# A helical minibinder against a DUF4352 protein from Kurthia

The starting design was a 69-residue minibinder that rested its second and third helices against the target, a DUF4352 domain-containing protein from Kurthia.

Starting design: MSREERRQRILRELRALYRELREAGASAEEIMRRLLREVDRLAGESEDEDEGENEPDINEFKAYVDRLV

Target, possibly one domain of the full protein: MVNVEINEQGNFGNVHVEVDKVRMYPKSTRIYLFLYNKNDARIYLNDSSIKLYADGKEIPSKYEVLDQSIRLPRSLEPNKGTRGVMAFEVVPKDTKKLDLTFEMTMVNQKKPIQFSHEMNMEVIKK

The two are predicted to dock like this:
């Protein structure tokens, strides 16, 4: 198992998102996130929008390997936070960059909230 | 340490961190972020050991934090 500390955060459409760490297990890659909903309406995570790219190549989702207790919830109430995991197939050993993207929606808005974050994996190879 | 003793220790640590953050004037968001990370650290640190026989239910601690904040 390889553990890469990221600790990067930002605000995306009044949702605070922190990428805490990436864990590379023998059979999966797991990304740990914190979300806080600063909107006045419930947000919904669009599961089908979740994409991971390793040096530009899409890595398939592996949601089914996660224990229910560590999965991100499908929605988040106003002014509430959550922490959870997104799971993917194993990324190539020599991967230099990971790009994580996903969308969140609210019933009272037409445009989805877009999240995109690039993670530099060069630090973990030392 | 028994499963119940471990559970009570985790709850005490979460309450202590909550009080510390409140006294420091941290926002509800920062408190939630810190407490949920601490749940992962406390339950995750023992997660490998507890995957055998006496794993604590991390969802219980997440729910506790949600009620606390």
């Amino acid at each position: 198992m390889v553990n890469v500390e990221i600790n990067e955060q930002g605000n995306f459409g009044n949702v605070h998102v922190e990428v805490d760490k990436v864990r590379m297990y023998p059979k999966s890659t797991r990304i740990y996130l914190f979300l806080y909903n600063k909107n006045d309406a419930r947000i919904y995570l669009n599961d089908s929008s979740i994409k991971l790219y390793a040096d530009g190549k899409e890595i398939p989702s592996k949601y089914e390997v996660l224990d229910q207790s560590i999965r991100l919830p499908r929605s988040l109430e106003p002014n509430k936070g959550t922490r959870g995991v997104m799971a993917f197939e194993v990324v190539p050993k020599d991967t230099k960059k990971l790009d994580l993207t996903f969308e969140m929606t609210m019933v009272n808005q037409k445009k989805p909230i877009q999240f995109s974050h690039e993670m530099n994996m060069e630090v973990i190879k030392k | 340490m028994s499963r119940e003793e471990r559970r009570q220790r985790i709850l005490r640590e979460l309450r202590a961190l909550y009080r510390e953050l409140r006294e420091a004037g941290a926002s509800a968001e920062e408190i939630m972020r810190r407490l949920l990370r601490e749940v992962d650290r406390l339950a995750g640190e023992s997660e490998d050991e507890d995957e055998g026989e006496n794993e604590p239910d991390i969802n219980e601690f997440k729910a506790y934090v949600d009620r606390l904040v």

Helix 2 lay across the target's strands. Its M32 and L36 met a patch around target F34, while E29, R33, R37 and D40 paired with oppositely charged target side chains. Helix 3 reached target S69 through I58, N59 and K62, and target K80 through D66. An acidic loop joined the two helices.

All structures, and all verdicts on whether an edit helped or hurt binding, were computed rather than measured. Each variant was made from the best design so far and compared with it.

## Helix 3 beside target S69 and K80

The first edit, I58→R, was predicted to weaken binding greatly. Binder I58 had rested against S69 in a target loop, and the variant could not be placed on the target with confidence. A long, charged side chain may have suited this spot poorly, but there were no reliable new contacts to support that reading.

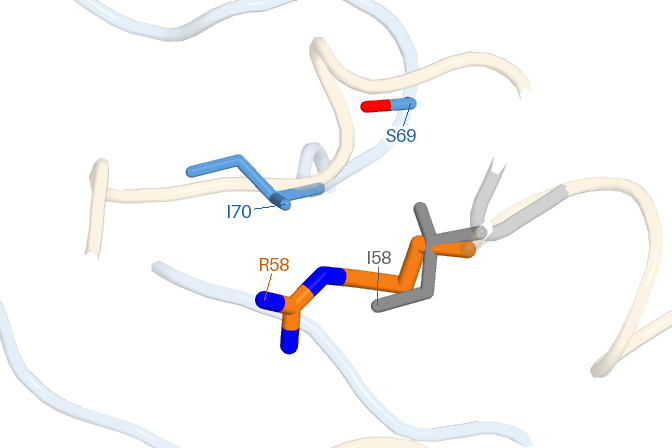
I58→R near target S69 and I70, laid onto the earlier pose, with the old side chain in gray, the new one in orange and target residues in blue. Throughout, dashed lines are the polar contacts of just the one model drawn; some don't hold up in repeat predictions, and the text doesn't count them.

D66→A also brought a large drop in predicted binding. The aspartate had lain against target K80, forming a salt bridge and a backbone hydrogen bond with it. Alanine removed the charge and most of the side chain, and no dependable pose remained to show which loss mattered.

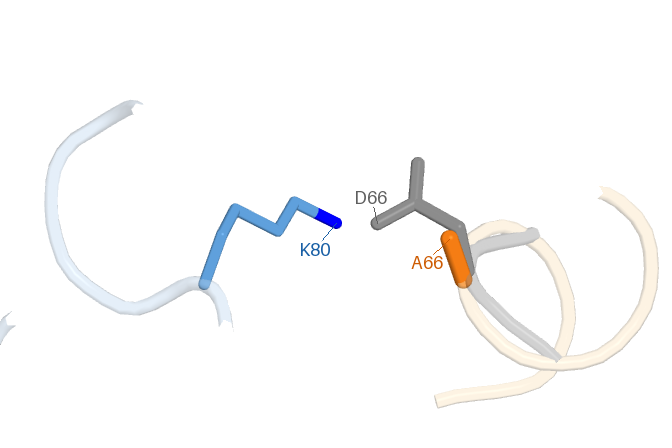
D66→A beside target K80, laid onto the earlier pose.

## Helix 2 across the strands

With A28→W, binding was predicted to be much weaker. Binder A28 had only grazed target Y36, and the tryptophan variant found no clear placement. One inference is that the space beside Y36 could not take so large a ring, since a light contact need not mean there is room to fill.

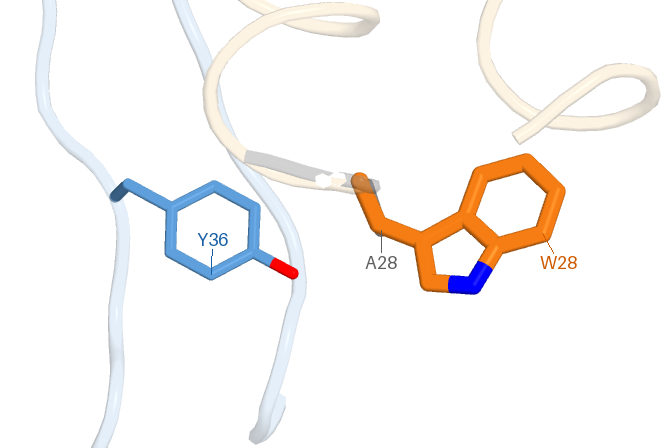
A28→W next to target Y36, laid onto the earlier pose.

The charge reversal D40→K was predicted to weaken binding sharply. Binder D40 had formed salt bridges with target K21 and R83. The variant's pose was uncertain, but a lysine in the same place would face two positive side chains, probably turning attraction into repulsion.

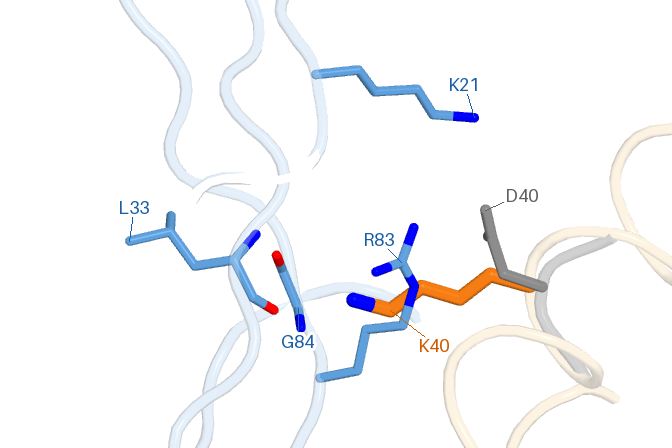
D40→K among target K21, L33, R83 and G84, laid onto the earlier pose.

R33→I weakened predicted binding by a wide margin. The arginine had done two jobs, pairing with target E18 and lying against target F34. Isoleucine could in principle offer a nonpolar contact, but it has neither the charge nor the reach for E18, which may explain why no convincing complex emerged.

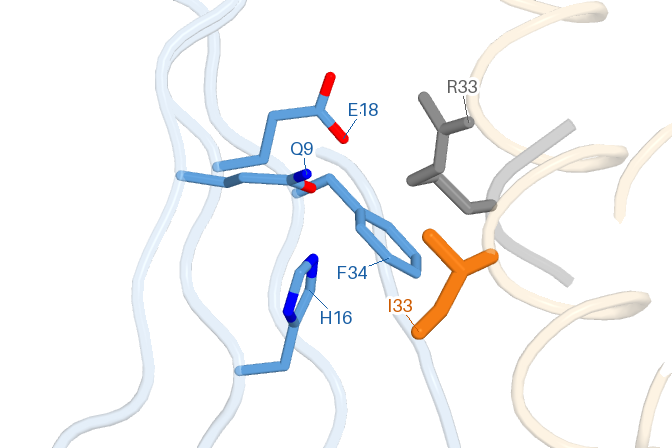
R33→I with target Q9, H16, E18 and F34.

At the same position, R33→P was likewise predicted to weaken binding severely. It gave up the side chain that had met E18 and F34, and again the binder had no reliable placement. Proline also lacks the backbone NH that a helix uses for hydrogen bonding, so it may have distorted helix 2. The starting design remained the best design so far.

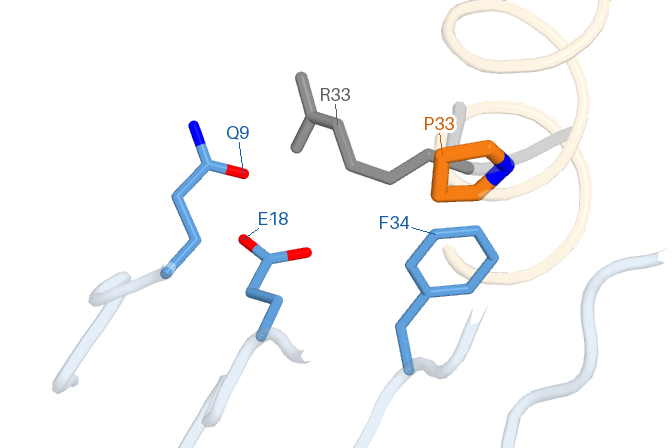
R33→P near target Q9, E18 and F34, laid onto the earlier pose.

## The loop and helix 2 near target K21, R23 and R83

In the binder's loop, E45→D was predicted to strengthen binding. The glutamate had made no lasting contact with the target, whereas the aspartate formed a salt bridge with target R23. Elsewhere, binder M32 lost its contact with target Y36. Because the charge was unchanged, the gain plausibly came from geometry, with the shorter side chain holding its carboxylate in a more useful place. The edit was carried forward.

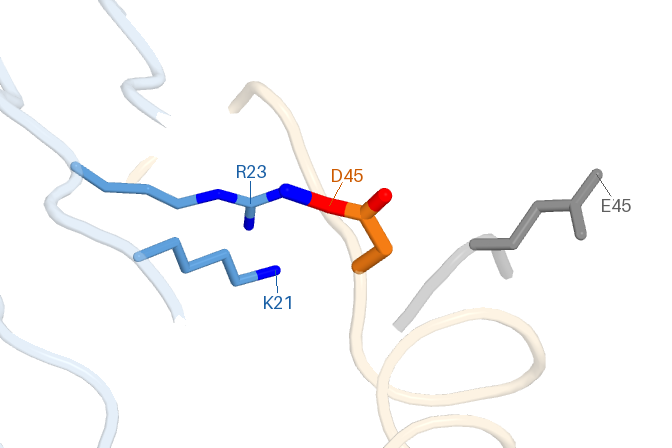
E45→D beside target K21 and R23.

The combination L36→H/D40→I/D48→L greatly weakened predicted binding. Binder L36 had nestled against target F34, T82 and R83, D40 had paired with target K21 and R83, and D48 had only brushed target Y25. The variant yielded no trustworthy pose. A polar ring in the leucine's place and the loss of the D40 salt bridges were both plausible causes, but the three edits could not be judged separately.

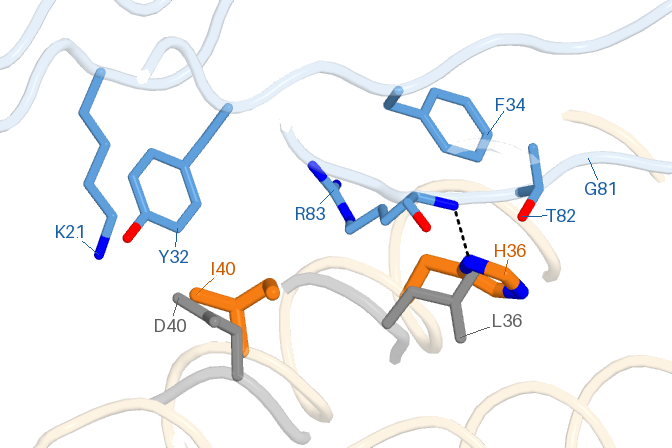
L36→H/D40→I among target K21, Y32, F34, G81, T82 and R83.

## Helix contacts at target S69 and H16

I58→M was predicted to make binding far weaker. In the best design so far, I58 made only glancing contact with target S69, and methionine touched S69 and I70 just as lightly. Farther away, binder M32 regained target Y36, while binder R37 lost a hydrogen bond to target N7 and binder D40 lost its salt bridge to target K21. The local contacts did not explain so large a drop, though the distant changes suggested a shift in how helix 2 sat.

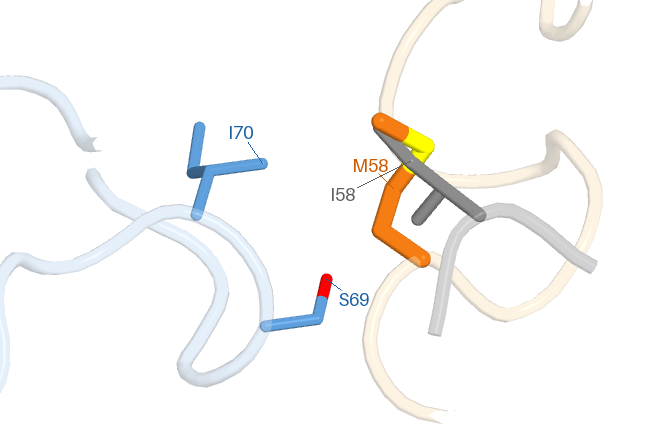
I58→M next to target S69 and I70.

On helix 2, E29→W weakened predicted binding. Tryptophan lay against target H16 and Y36, as the glutamate had, but it gave up the hydrogen bond to H16 and the salt bridge to target K38. The larger side chain reached no new partner, so it apparently offered too little in return for those polar contacts.

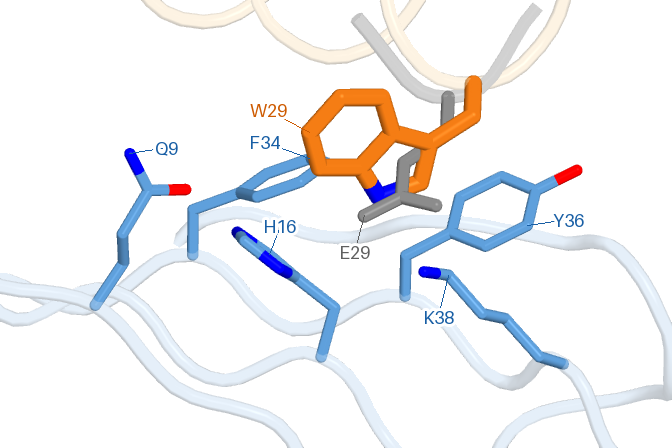
E29→W with target Q9, H16, F34, Y36 and K38.

## Acidic side chains facing target Y25 to R30 and K80

Binding was predicted to weaken with E49→Q. Binder E49 had fitted against target Y25, P26 and K27, made hydrogen bonds to the backbone of K27 and S28 and to the S28 side chain, and paired with target R30. Glutamine held none of these steadily. Binder S46 also lost its backbone hydrogen bond to Y25, and binder E53 its salt bridge to R30. Since glutamine is nearly the same size as glutamate, the charged carboxylate was probably what anchored this stretch of loop.

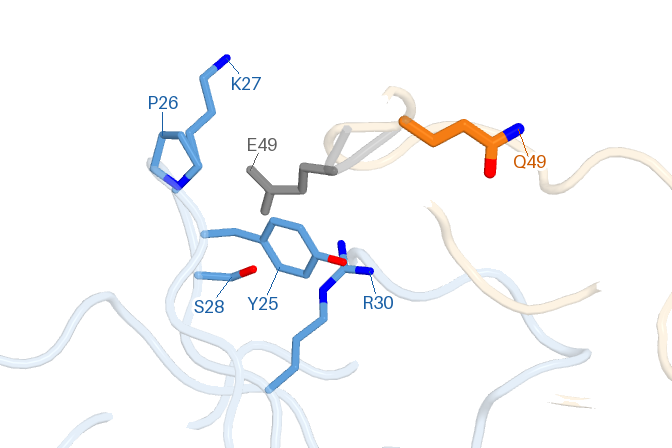
E49→Q beside target Y25, P26, K27, S28 and R30.

E49→V/E53→N/D66→Q also lowered predicted binding. Valine lost the whole E49 network and merely skimmed target D67, asparagine lost the salt bridge to target R30, and binder E47 left target M1. On helix 3, Q66 exchanged the salt bridge with target K80 for a hydrogen bond to the backbone of target G81. The result agreed with a need for glutamate at position 49, although the other edits may have contributed.

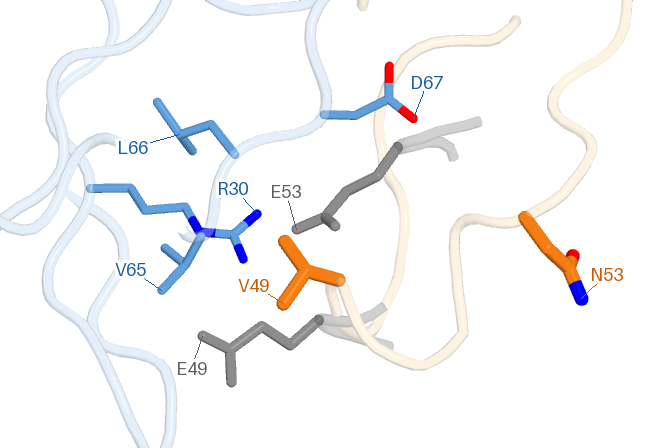
E49→V/E53→N near target R30, V65, L66 and D67, with the old binder laid onto the new pose.

D66→E left predicted binding about the same and was not carried forward. The longer side chain lost the salt bridge to target K80 and found no steady replacement. That bridge therefore seemed dispensable in this design, so its loss alone was a doubtful explanation for the earlier alanine result. A negative or polar side chain may have mattered more than the particular pairing.

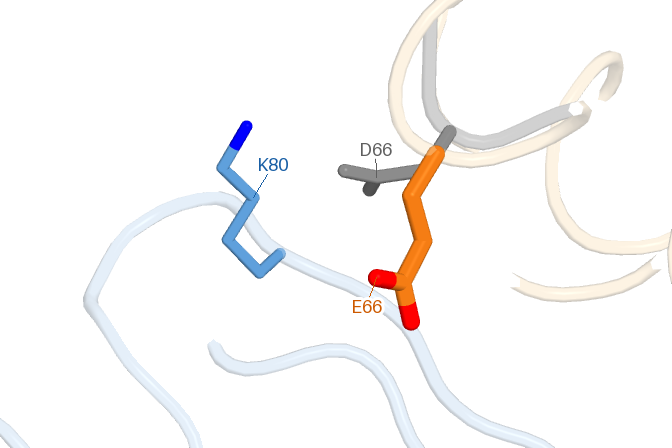
D66→E next to target K80.

## Helix 2 over target F34 and D20

E29→L strengthened predicted binding. Like tryptophan, leucine gave up the hydrogen bond to target H16 and the salt bridge to target K38 while staying against H16 and Y36. Unlike tryptophan, it also reached target F34. A compact nonpolar side chain apparently fitted these three rings well enough to outweigh the lost polar contacts. The best design so far now carried E29→L/E45→D.

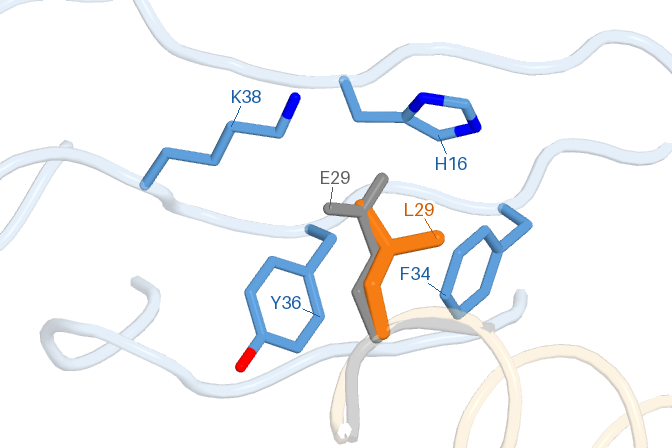
E29→L among target H16, F34, Y36 and K38.

For R37→Y, the prediction was much weaker binding. The arginine had formed a salt bridge with target D20 and a hydrogen bond with target N7. Tyrosine made a hydrogen bond to D20 and lay against target Y32, R83, G84 and V85, but the binder adopted a different pose. The added contacts thus belonged to another arrangement, and the arginine's charge may have helped hold the original one.

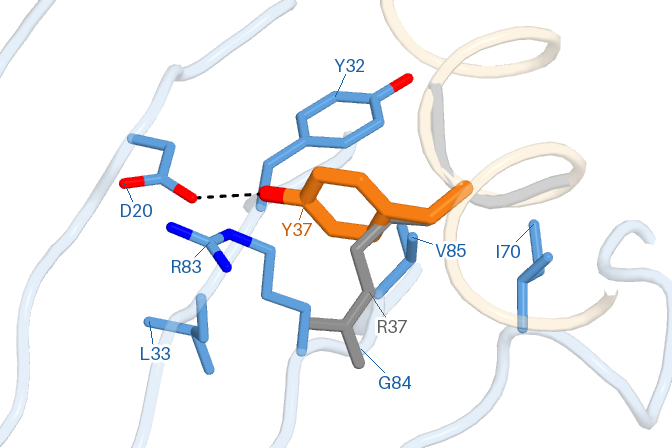
R37→Y near target D20, Y32, R83, G84 and V85, with the old binder laid onto the new pose.

## The loop and its flanking helices near target Y25, K27 and I70

Together, G52→L/E53→Y/I58→M were predicted to strengthen binding. Where glycine had made no steady contact, L52 lay against target Y25 and R30. Y53 kept the glutamate's contact with target I70 without its salt bridge to R30, and M58 settled against target S69, which isoleucine had only grazed. Binder R37 lost its hydrogen bond to target N7, and binder S46 a backbone hydrogen bond to target R23.

Added nonpolar contact was a plausible source of the gain, but no single edit could take the credit. I58→M alone had been strongly unfavorable in an earlier design, so either its effect depended on its surroundings or the other edits outweighed it. All three were carried forward.

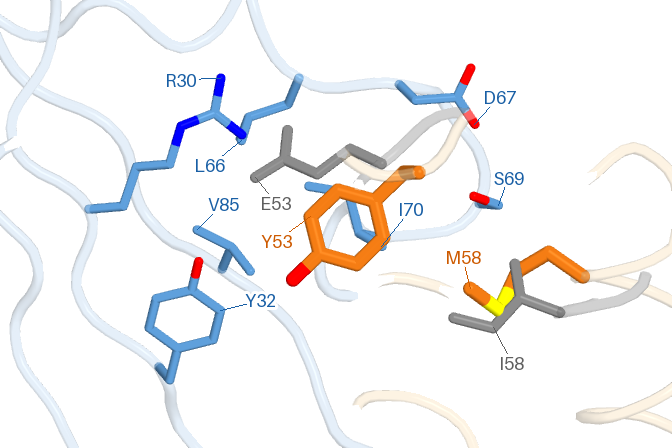
E53→Y/I58→M with target R30, Y32, L66, D67, S69, I70 and V85.

R33→A/D40→F/L52→K caused a steep fall in predicted binding. A33 still touched target F34 and made a backbone hydrogen bond to target R83, but the salt bridge to target E18 was gone. F40 lay against target Y32, I70 and R83 at the cost of the R83 salt bridge, and K52 lost the leucine's hold on target Y25 and R30. Binder M32 gained contact with target Y36, while binder E49 slipped off target P26. The new contacts apparently could not repay these losses, though each edit's share was unknown.

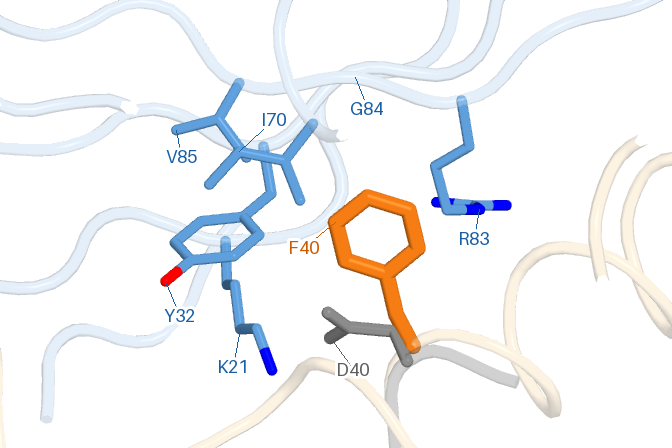
D40→F among target K21, Y32, I70, R83, G84 and V85.

D50→K was predicted to weaken binding greatly. The aspartate had only brushed target K27, and the lysine made no lasting contact. Its neighbors changed more: binder E49 lost target P26 and binder L52 lost target Y25 and R30, although binder D66 gained contact with target K80. A positive charge near K27 may have displaced the loop, which would explain why so lightly engaged a position mattered.

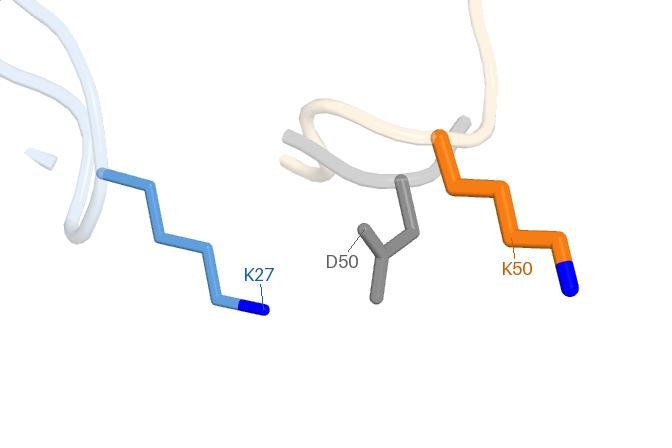
D50→K beside target K27.

## The whole interface

The best design overall carried E29→L/E45→D/G52→L/E53→Y/I58→M. It was predicted to bind far more strongly than the starting design, and its interface was modelled with confidence.

Its sequence: MSREERRQRILRELRALYRELREAGASALEIMRRLLREVDRLAGDSEDEDELYNEPDMNEFKAYVDRLV

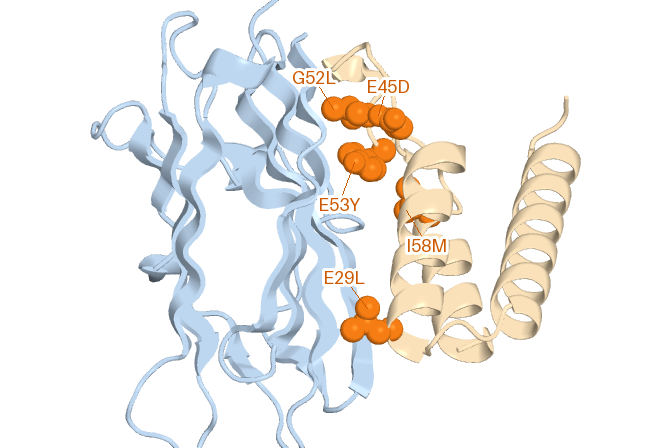
The final complex, with the target in pale blue, the binder in pale orange and the side chains that differ from the start as orange spheres.

On helix 2, the predictions favored nonpolar contact bordered by matched charges. Binder L29, M32 and L36 gathered around target F34, with leucine preferred to glutamate or tryptophan at position 29. Binder R33 and R37 met the acidic target residues E18 and D20, and binder D40 paired with target R83.

In the loop, the predictions favored aspartate at position 45, facing target K21 and R23, and glutamate at 49, hydrogen bonded to target K27 and S28. They also preferred aspartate to lysine at 50. Binder L52, Y53 and helix 3's M58 were favored as a set, covering target Y25, R30, I70 and S69. Binder N59 and K62 also met S69 but were never varied, and position 66 accepted either acidic residue.

The predictions argued against replacing the charged residues at binder positions 33, 37, 40 and 49, even when the replacement touched more of the target. They also disfavored tryptophan at 28, alanine at 66, and a new positive charge at 40, 50 or 58.